# Tuning a helical minibinder against a viral prolyl 4-hydroxylase domain

The target is a Eurybiavirus protein containing a prolyl 4-hydroxylase alpha subunit Fe(2+) 2OG dioxygenase domain. The site is a patch of loops with aromatic, polar and charged side chains.

Target sequence: MPHKINIEEHFLEPPYNIVETIAEYGDQQDRNTNVQADVTHWHLQQDGKFNCIIDKINENYPNHTIEELWGCTYRQGDYTTTHHHYGYDRAFVWFVDTHSSSPPLIFPDTDHPWLPPLKVIQPEKGKIYVFEGRDWHYVPPVTDGHKRVTMSGNMKIKEDSAHIWNLIQKDSFENNNNLTK

The binder has 75 residues and meets the site with two helices.

Starting design: SRRERLRRAFRNLREFVRMMILDFLQYVRQYRRYSGSGSREAREHLKEALRDFLEHIRRMIREFREYVRRVLREQ

Predicted structure:
């Protein structure tokens, strides 16, 4: 059965100093993850410096909790391998600093990867994209010296809402693969 | 050409399956690290995850065979 990608779009103008603020955390993952770029630690949602994105997400998804928030800085040659976010209900990407040459966020057709991708999102500064945790995605390598800077996060539906969500999923004959990480 | 299309499609399938395998192995390593124990529940969870992963691959291969048949029937 073909999987449909449902992506919600929002906008938040990045603060003037956000790129520098992210860069102060440096690379704490040493390319040991799917993101082959400079990646902060995973819990920036606990840092008041990023309340702008936290508040924006909480305003639009009041039945979700932000479980992780991190920053990524891609330089020439950096990329993200194809993956999805096991165990989370939703994920988001906020484009903080981009260039017209920046590589897109790509959602492949997971049942027919030889066909065109289901969605290709060209980065635009300020755009926020929210998708389901089960949606496979990747970022091709950066091809020039222009940086690609994002903030991303993982979200879970709050406990009391999760029961109702699970009932809806069973009624829709949906799969429940990929619920853990 | 049709042959060239099919060769490109097969390369794309192989690369995607390779990426799926790498991602699954990373998930298993992370799950074992954070679960902390070899509990029965953890082992059963990983077995279910593996089953679902393999079913996904089998489905992709089945769909690829159908795609090849369709391309070969085109005029």
């Amino acid at each position: 059965m073909p999987h449909k990608i449902n992506i919600e779009e929002h906008f938040l103008e990045p603060p003037y100093n956000i790129v520098e603020t992210i860069a102060e955390y440096g690379d704490q993952q040493d390319r040991n993850t799917n993101v082959q770029a400079d990646v902060t630690h995973w819990h920036l949602q606990q840092d008041g410096k990023f309340n702008c994105i936290i508040d924006k997400i909480n305003e639009n998804y009041p039945n979700h909790t932000i479980e992780e928030l991190w920053g990524c800085t891609y330089r020439q040659g950096d990329y993200t391998t194809t993956h999805h976010h096991y165990g989370y209900d939703r994920a988001f990407v906020w484009f903080v600093d981009t260039h017209s040459s920046s590589p897109p966020l790509i959602f492949p057709d997971t049942d027919h990867p030889w066909l065109p991708p289901l969605k290709v999102i060209q980065p635009e500064k300020g755009k926020i994209y929210v998708f389901e945790g089960r949606d496979w995605h990747y970022v091709p390598p950066v091809t020039d010296g222009h940086k690609r800077v994002t903030m991303s996060g993982n979200m879970k539906i709050k406990e009391d809402s999760a029961h109702i969500w699970n009932l809806i999923q069973k009624d829709s004959f949906e799969n429940n693969n990929n619920l853990t990480k | 050409s049709r042959r060239e299309r099919l060769r490109r499609a097969f390369r794309n399938l192989r690369e995607f399956v390779r990426m799926m395998i790498l991602d699954f192995l990373q998930y298993v390593r992370q799950y074992r690290r954070y679960s902390g124990s070899g509990s029965r529940e953890a082992r059963e969870h990983l077995k279910e995850a593996l089953r679902d992963f393999l079913e996904h691959i089998r489905r992709m291969i089945r769909e690829f065979r159908e795609y090849v048949r369709r391309v070969l029937r085109e005029q």

Every structure and binding effect here comes from computation, not experiment. Each step mutates the binder and compares the result with the reference, the best design so far.

## Step 1: H45Q and R59N

Problem: What happens when helix 2 takes two neutral amides, H45Q and R59N?

Solution: Predicted affinity decreases. Position 45 has no steady contact either way, but N59 gives up arginine's salt bridge to target D111. The pose shifts, and binder M60 leaves target T110 and D111. The lost charge pair is a likely cause.

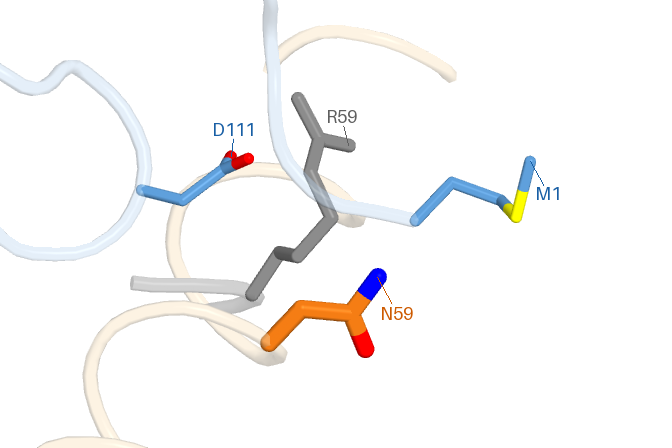
R59N with target M1 and D111; close-ups show old side chains in gray, new ones in orange and target residues in blue. In every panel, a dashed line is a polar contact in that particular model; the text follows the consensus of the predictions, so the two can differ.

## Step 2: Q26L and A49M

Problem: What do Q26L in helix 1 and A49M in helix 2 do?

Solution: Predicted affinity increases, making this the reference. L26 trades a hydrogen bond to the target's N32 backbone for packing against both T33 and N34. M49 reaches target Y86, which alanine did not. Binder D23 gains a hydrogen bond to that tyrosine, and binder Q30 takes over the N32 backbone. Either hydrophobic side chain may contribute.

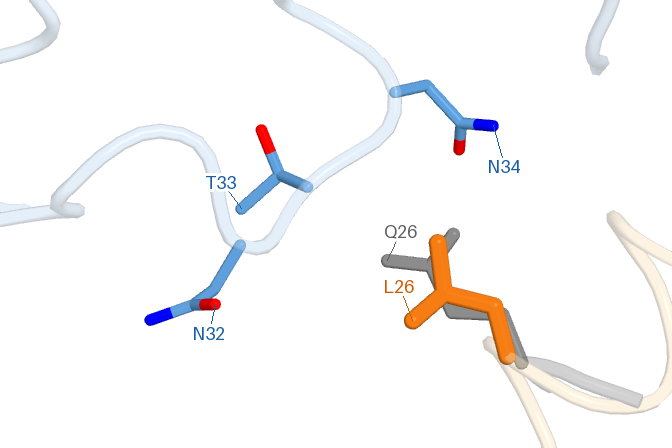
Q26L with target N32, T33 and N34.

## Step 3: M19Y and H56F

Problem: How does the binder fare with M19Y in helix 1 and H56F in helix 2?

Solution: Predicted affinity is about the same, so the reference stays. In a shifted pose, position 19 moves from target T82 to Y79 and Y138. F56 loses histidine's hydrogen bond to the target's T110 backbone and its packing, while binder N12 gains bonds to the backbone of target W114 and L115. Gains and losses may cancel.

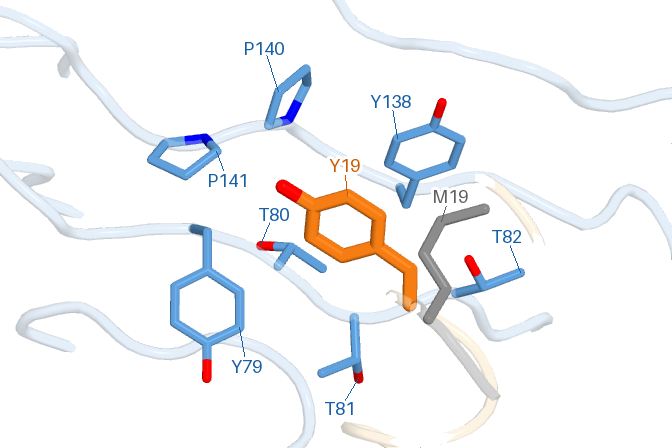
M19Y with target Y79, T82 and Y138, the old binder overlaid on the new pose.

## Step 4: L13N and Y34H

Problem: What follows from L13N and Y34H, both in helix 1?

Solution: Predicted affinity decreases sharply. N13 keeps leucine's contact with target W114 and adds P113, while position 34 makes no steady contact before or after. The contacts do not explain the drop, though asparagine suits both helices and greasy surfaces less well than leucine.

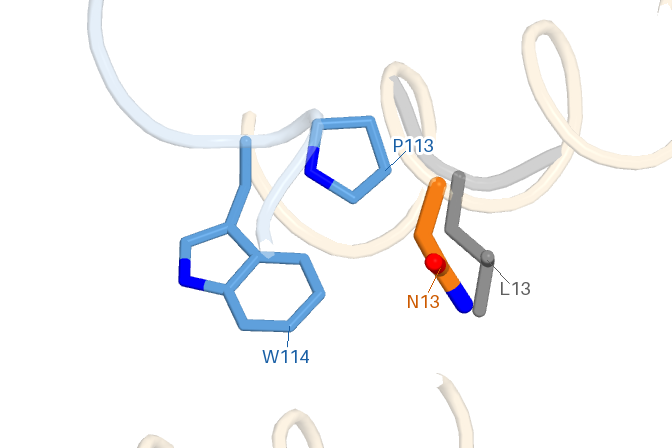
L13N with target P113 and W114.

## Step 5: A9V and Y67V

Problem: What if each helix receives a valine, through A9V and Y67V?

Solution: There is a large decrease in predicted affinity. A9 and Y67 both rest against target W114 in the reference, but the variant cannot be placed reliably. Losing an aromatic partner could matter, as could putting branched valines into helices.

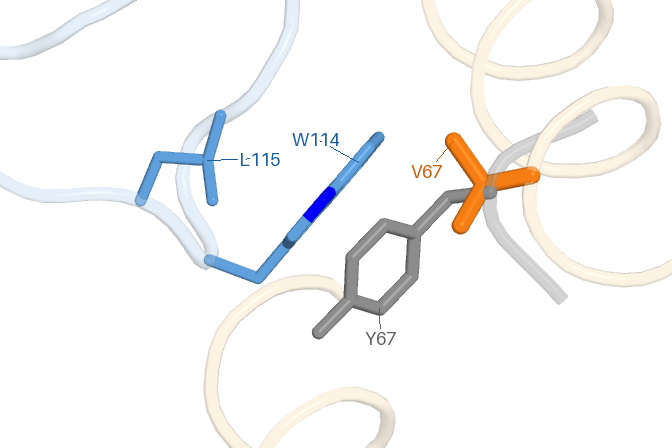
Y67V with target W114 and L115, overlaid on the reference pose.

## Step 6: A9Q and M49Q

Problem: How does glutamine do in each helix, with A9Q and M49Q?

Solution: Predicted affinity holds roughly steady, and neither mutation is kept. Q9 lies against target W114 as alanine did, so a longer side chain fits here. Q49 only grazes target Y86, and binder D23 loses its hydrogen bond to that ring, at little apparent net cost.

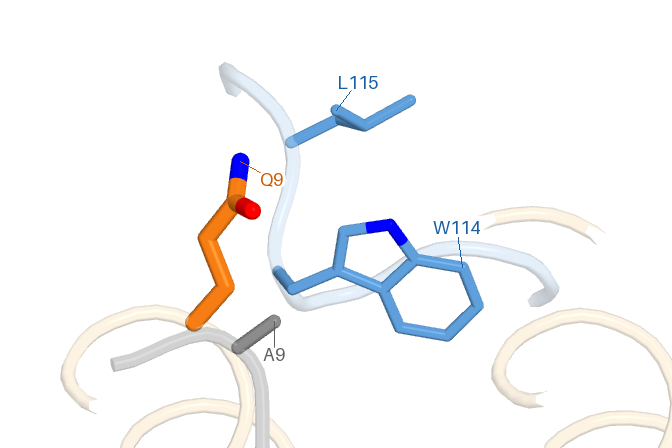
A9Q with target W114 and L115.

## Step 7: A9E and E63Q

Problem: What comes of adding a charge to helix 1 with A9E and removing one from helix 2 with E63Q?

Solution: The pair decreases predicted affinity. E9 still meets target W114. Q63 stays against target H112 but loses glutamate's hydrogen bond to it, along with the W114 contact. The histidine may prefer a carboxylate partner, or the tryptophan may be a poor neighbor for the new charge.

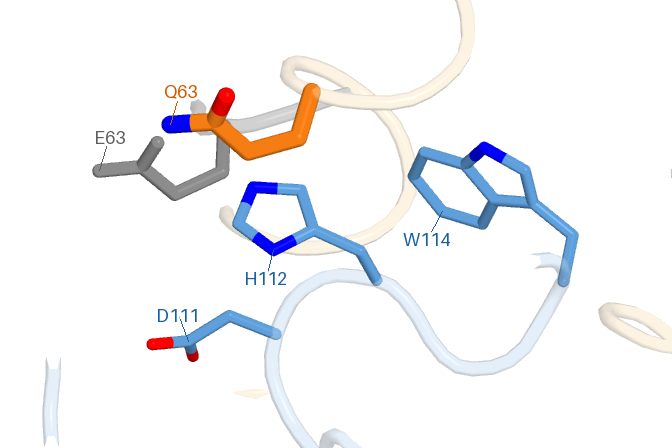
E63Q with target D111, H112 and W114.

## Step 8: A9V and F64L

Problem: What does A9V do alongside F64L in helix 2?

Solution: Predicted affinity decreases steeply. Both original residues contact target W114, and the variant has no dependable pose. As in step 5, valine at position 9 arrives with the loss of an aromatic ring, so their effects cannot be separated.

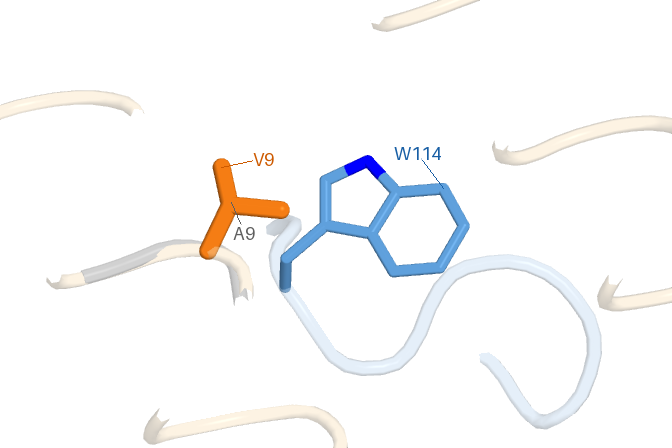
A9V with target W114, overlaid on the reference pose.

## Step 9: F16E and D23L

Problem: What if F16E and D23L relocate a negative charge along helix 1?

Solution: A large decrease in predicted affinity follows, and the binding geometry becomes uncertain. In the reference, F16 covers target T82, P108, T110, P113 and W136, while D23 hydrogen-bonds to target N34 and Y86. Leucine cannot make those bonds, and glutamate may be costly to bury.

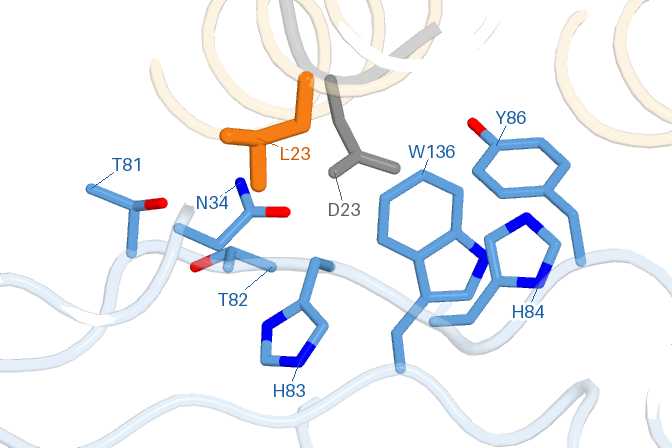
D23L with target N34, H83, Y86 and W136, overlaid on the reference pose.

## Step 10: N12A and Q30N

Problem: How does helix 1 respond to two shorter side chains, N12A and Q30N?

Solution: Predicted affinity increases, and the variant becomes the reference. A12 keeps asparagine's contact with target W114, whereas N30 only brushes target N32, whose backbone glutamine had bonded. The contacts offer no clear explanation, though alanine favors helices and may suit the tryptophan's nonpolar face.

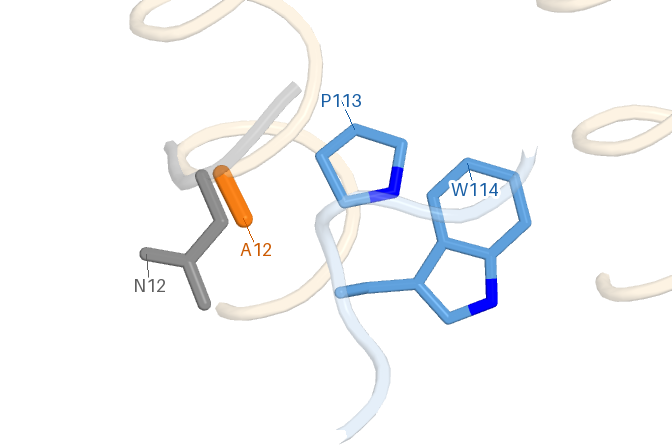
N12A with target P113 and W114.

## Step 11: M20E and Y67R

Problem: What is the effect of two new charges, M20E in helix 1 and Y67R in helix 2?

Solution: Predicted affinity decreases greatly. No reliable pose emerges. In the reference, M20 sits against target W136 and Y67 against target W114, so one or both tryptophans probably prefer an uncharged partner at these positions.

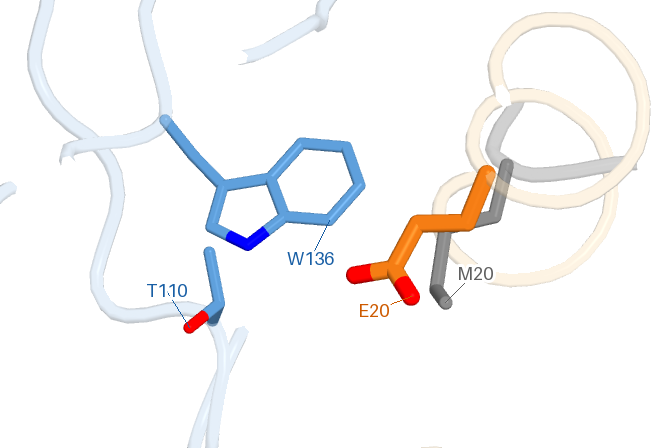
M20E with target T110 and W136.

## Step 12: H56Y and M60A

Problem: What happens when helix 2 grows at one position, H56Y, and shrinks a turn later, M60A?

Solution: The decrease in predicted affinity is large. Y56 keeps the hydrogen bond to the target's T110 backbone but loses histidine's bond to D111 and packing on W136. A60 gives up methionine's contacts with target D111 and P113, and the pose moves. Since step 3 tolerated an aromatic replacement at 56, the space left by M60 is the likelier suspect.

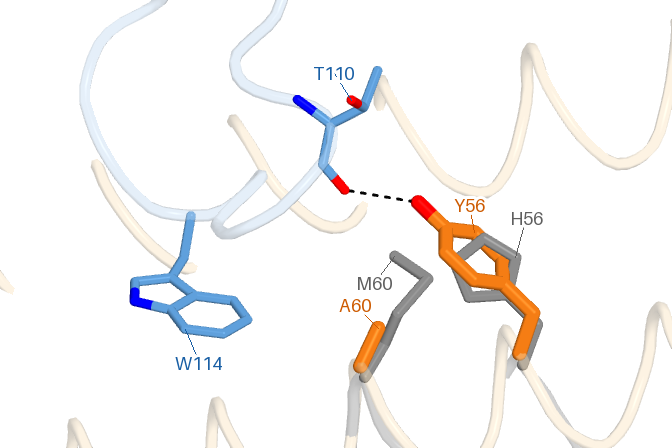
H56Y and M60A with target T110 and W114, the old binder overlaid on the new pose.

## Step 13: D23A and M49R

Problem: Where do D23A in helix 1 and M49R in helix 2 take the design?

Solution: They decrease predicted affinity. A23 lacks aspartate's hydrogen bonds to target N34 and Y86 and its packing on H83 and W136. R49 and binder F24 also lose hold of target Y86. Stripping several partners from this tyrosine plausibly explains the result.

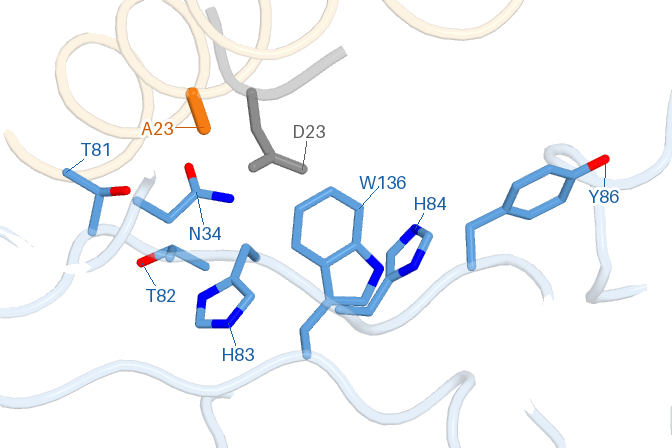
D23A with target N34, H83, Y86 and W136.

## Step 14: N30L and H45T

Problem: What do N30L in helix 1 and H45T in helix 2 change?

Solution: Predicted affinity decreases substantially. The original residues only skim target N32 and G87, respectively, and their replacements make no steady contact. The pose shifts, however, and binder D23 and F24 lose contacts around target H83 and Y86. The effect may be indirect.

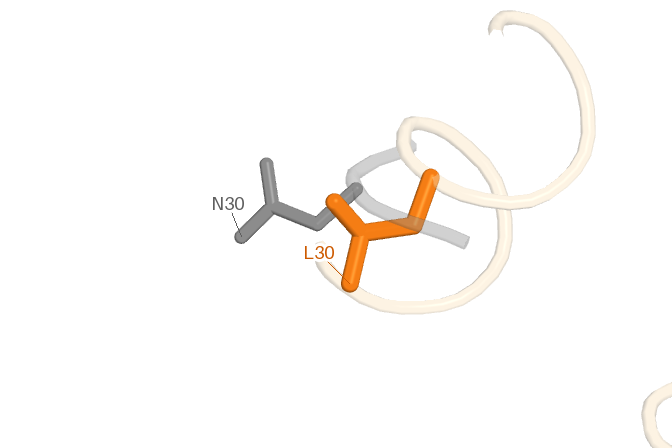
N30L, with the old binder overlaid on the new pose.

## Step 15: F16Q and F64Y

Problem: How do F16Q in helix 1 and F64Y in helix 2 play out?

Solution: Predicted affinity increases, and both enter the reference. Q16 keeps only target T110 and P113 from phenylalanine's broad footprint, while Y64 preserves ring packing on target W114. Binder A12 now reaches target P113, and binder M20 reaches T110. Binder H56 moves its hydrogen bond from that threonine's backbone to its side chain. Neutral glutamine may let its neighbors settle better, but the tyrosine could also be responsible.

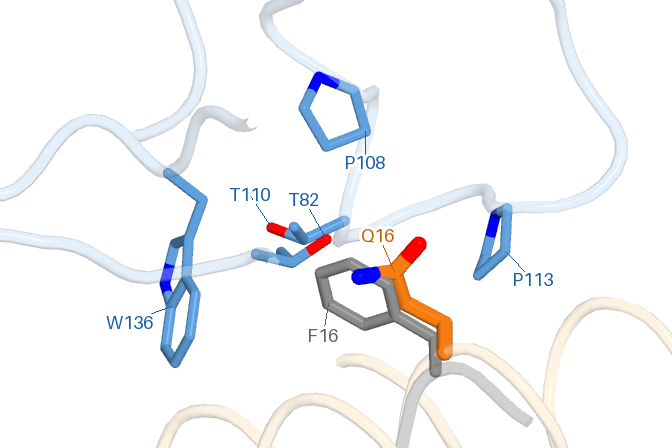
F16Q with target T82, P108, T110, P113 and W136.

## Step 16: V17I and Y34K

Problem: What results from V17I and Y34K in helix 1?

Solution: Predicted affinity is essentially unchanged, so the reference stands. Neither position holds a steady target contact before or after. Binder L13 gains contacts with target P113 and W114, without evident benefit.

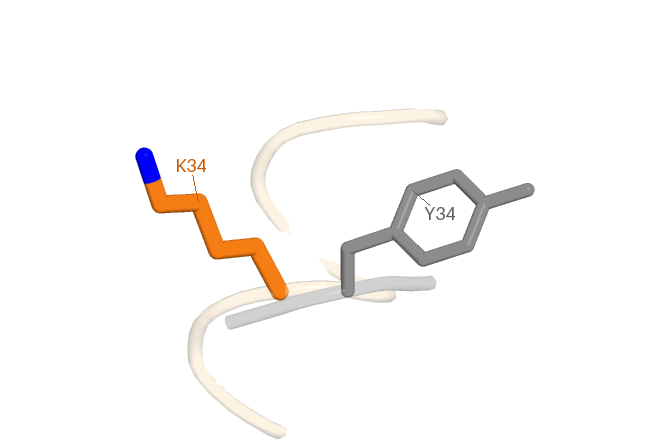
Y34K on the binder.

## Step 17: Y27I and R29H

Problem: How does helix 1 take Y27I and R29H?

Solution: Predicted affinity decreases. I27 makes only glancing contact with target Y86, where tyrosine had packed, and H29 loses arginine's hydrogen bond to the target's N32 backbone. Both replacements are shorter and may lack the reach.

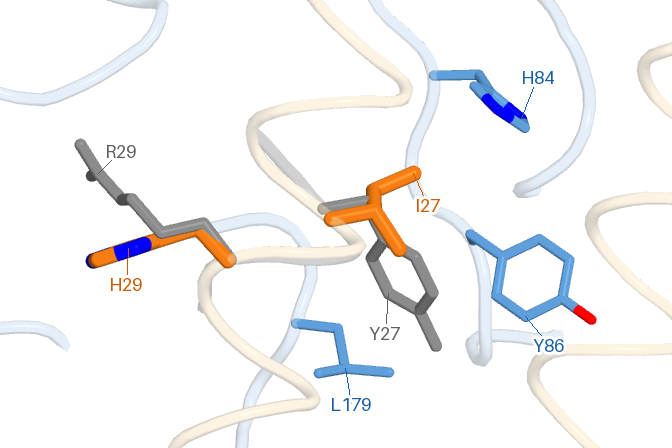
Y27I and R29H with target H84, Y86 and L179, the old binder overlaid on the new pose.

## Step 18: Y34K and E48G

Problem: What does Y34K do together with E48G in helix 2?

Solution: Predicted affinity stays about level, and the reference is retained. Neither position engages the target steadily in either design, which may explain why even helix-loosening glycine is tolerated.

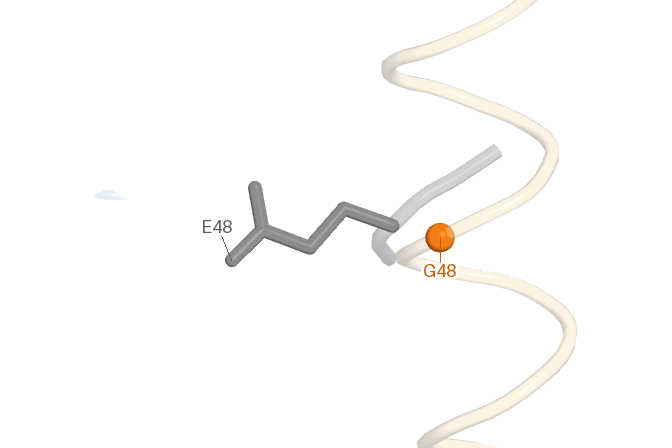
E48G on the binder.

## The final design

The best design comes from step 15 and carries N12A, F16Q, Q26L, Q30N, A49M and F64Y. Its predicted affinity is far higher than the start's, and its interface is modelled with confidence.

Final design: SRRERLRRAFRALREQVRMMILDFLLYVRNYRRYSGSGSREAREHLKEMLRDFLEHIRRMIREYREYVRRVLREQ

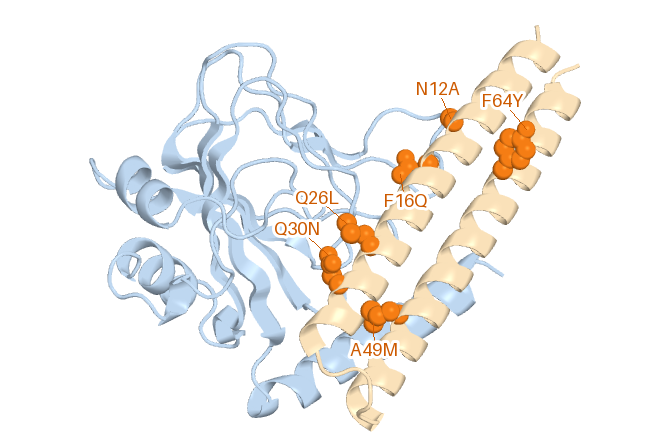
The final complex, with the target pale blue, the binder pale orange and mutated side chains as orange spheres.

## What this target wants

Because the mutations came in pairs, single-position preferences are inferences. Around target W114, the predictions favor binder alanines at 9 and 12 and aromatic rings at 64 and 67. Along the target's T110 to P113 stretch, they favor neutral Q16, methionines at 20 and 60, and polar partners: binder H56 for target T110 and D111, R59 for D111, and E63 for H112. Binder M20 and H56 also cover target W136.

At the other end, the predictions favor binder D23 bridging target N34 and Y86, with binder F24, Y27 and M49 packed on that tyrosine, although glutamine at 49 is tolerated. Hydrophobic L26 covers target T33 and N34, while binder R29 and N30 hydrogen-bond to the target's N32 backbone.

The predictions argue against valine at 9, asparagine at 13, leucine at 30 and new charges at 16, 20 or 67. They also disfavor removing D23 or R59, shrinking M60, or losing the rings at 27, 64 and 67. Binder positions 17, 34 and 48, which make no steady target contact, appear to leave the most freedom.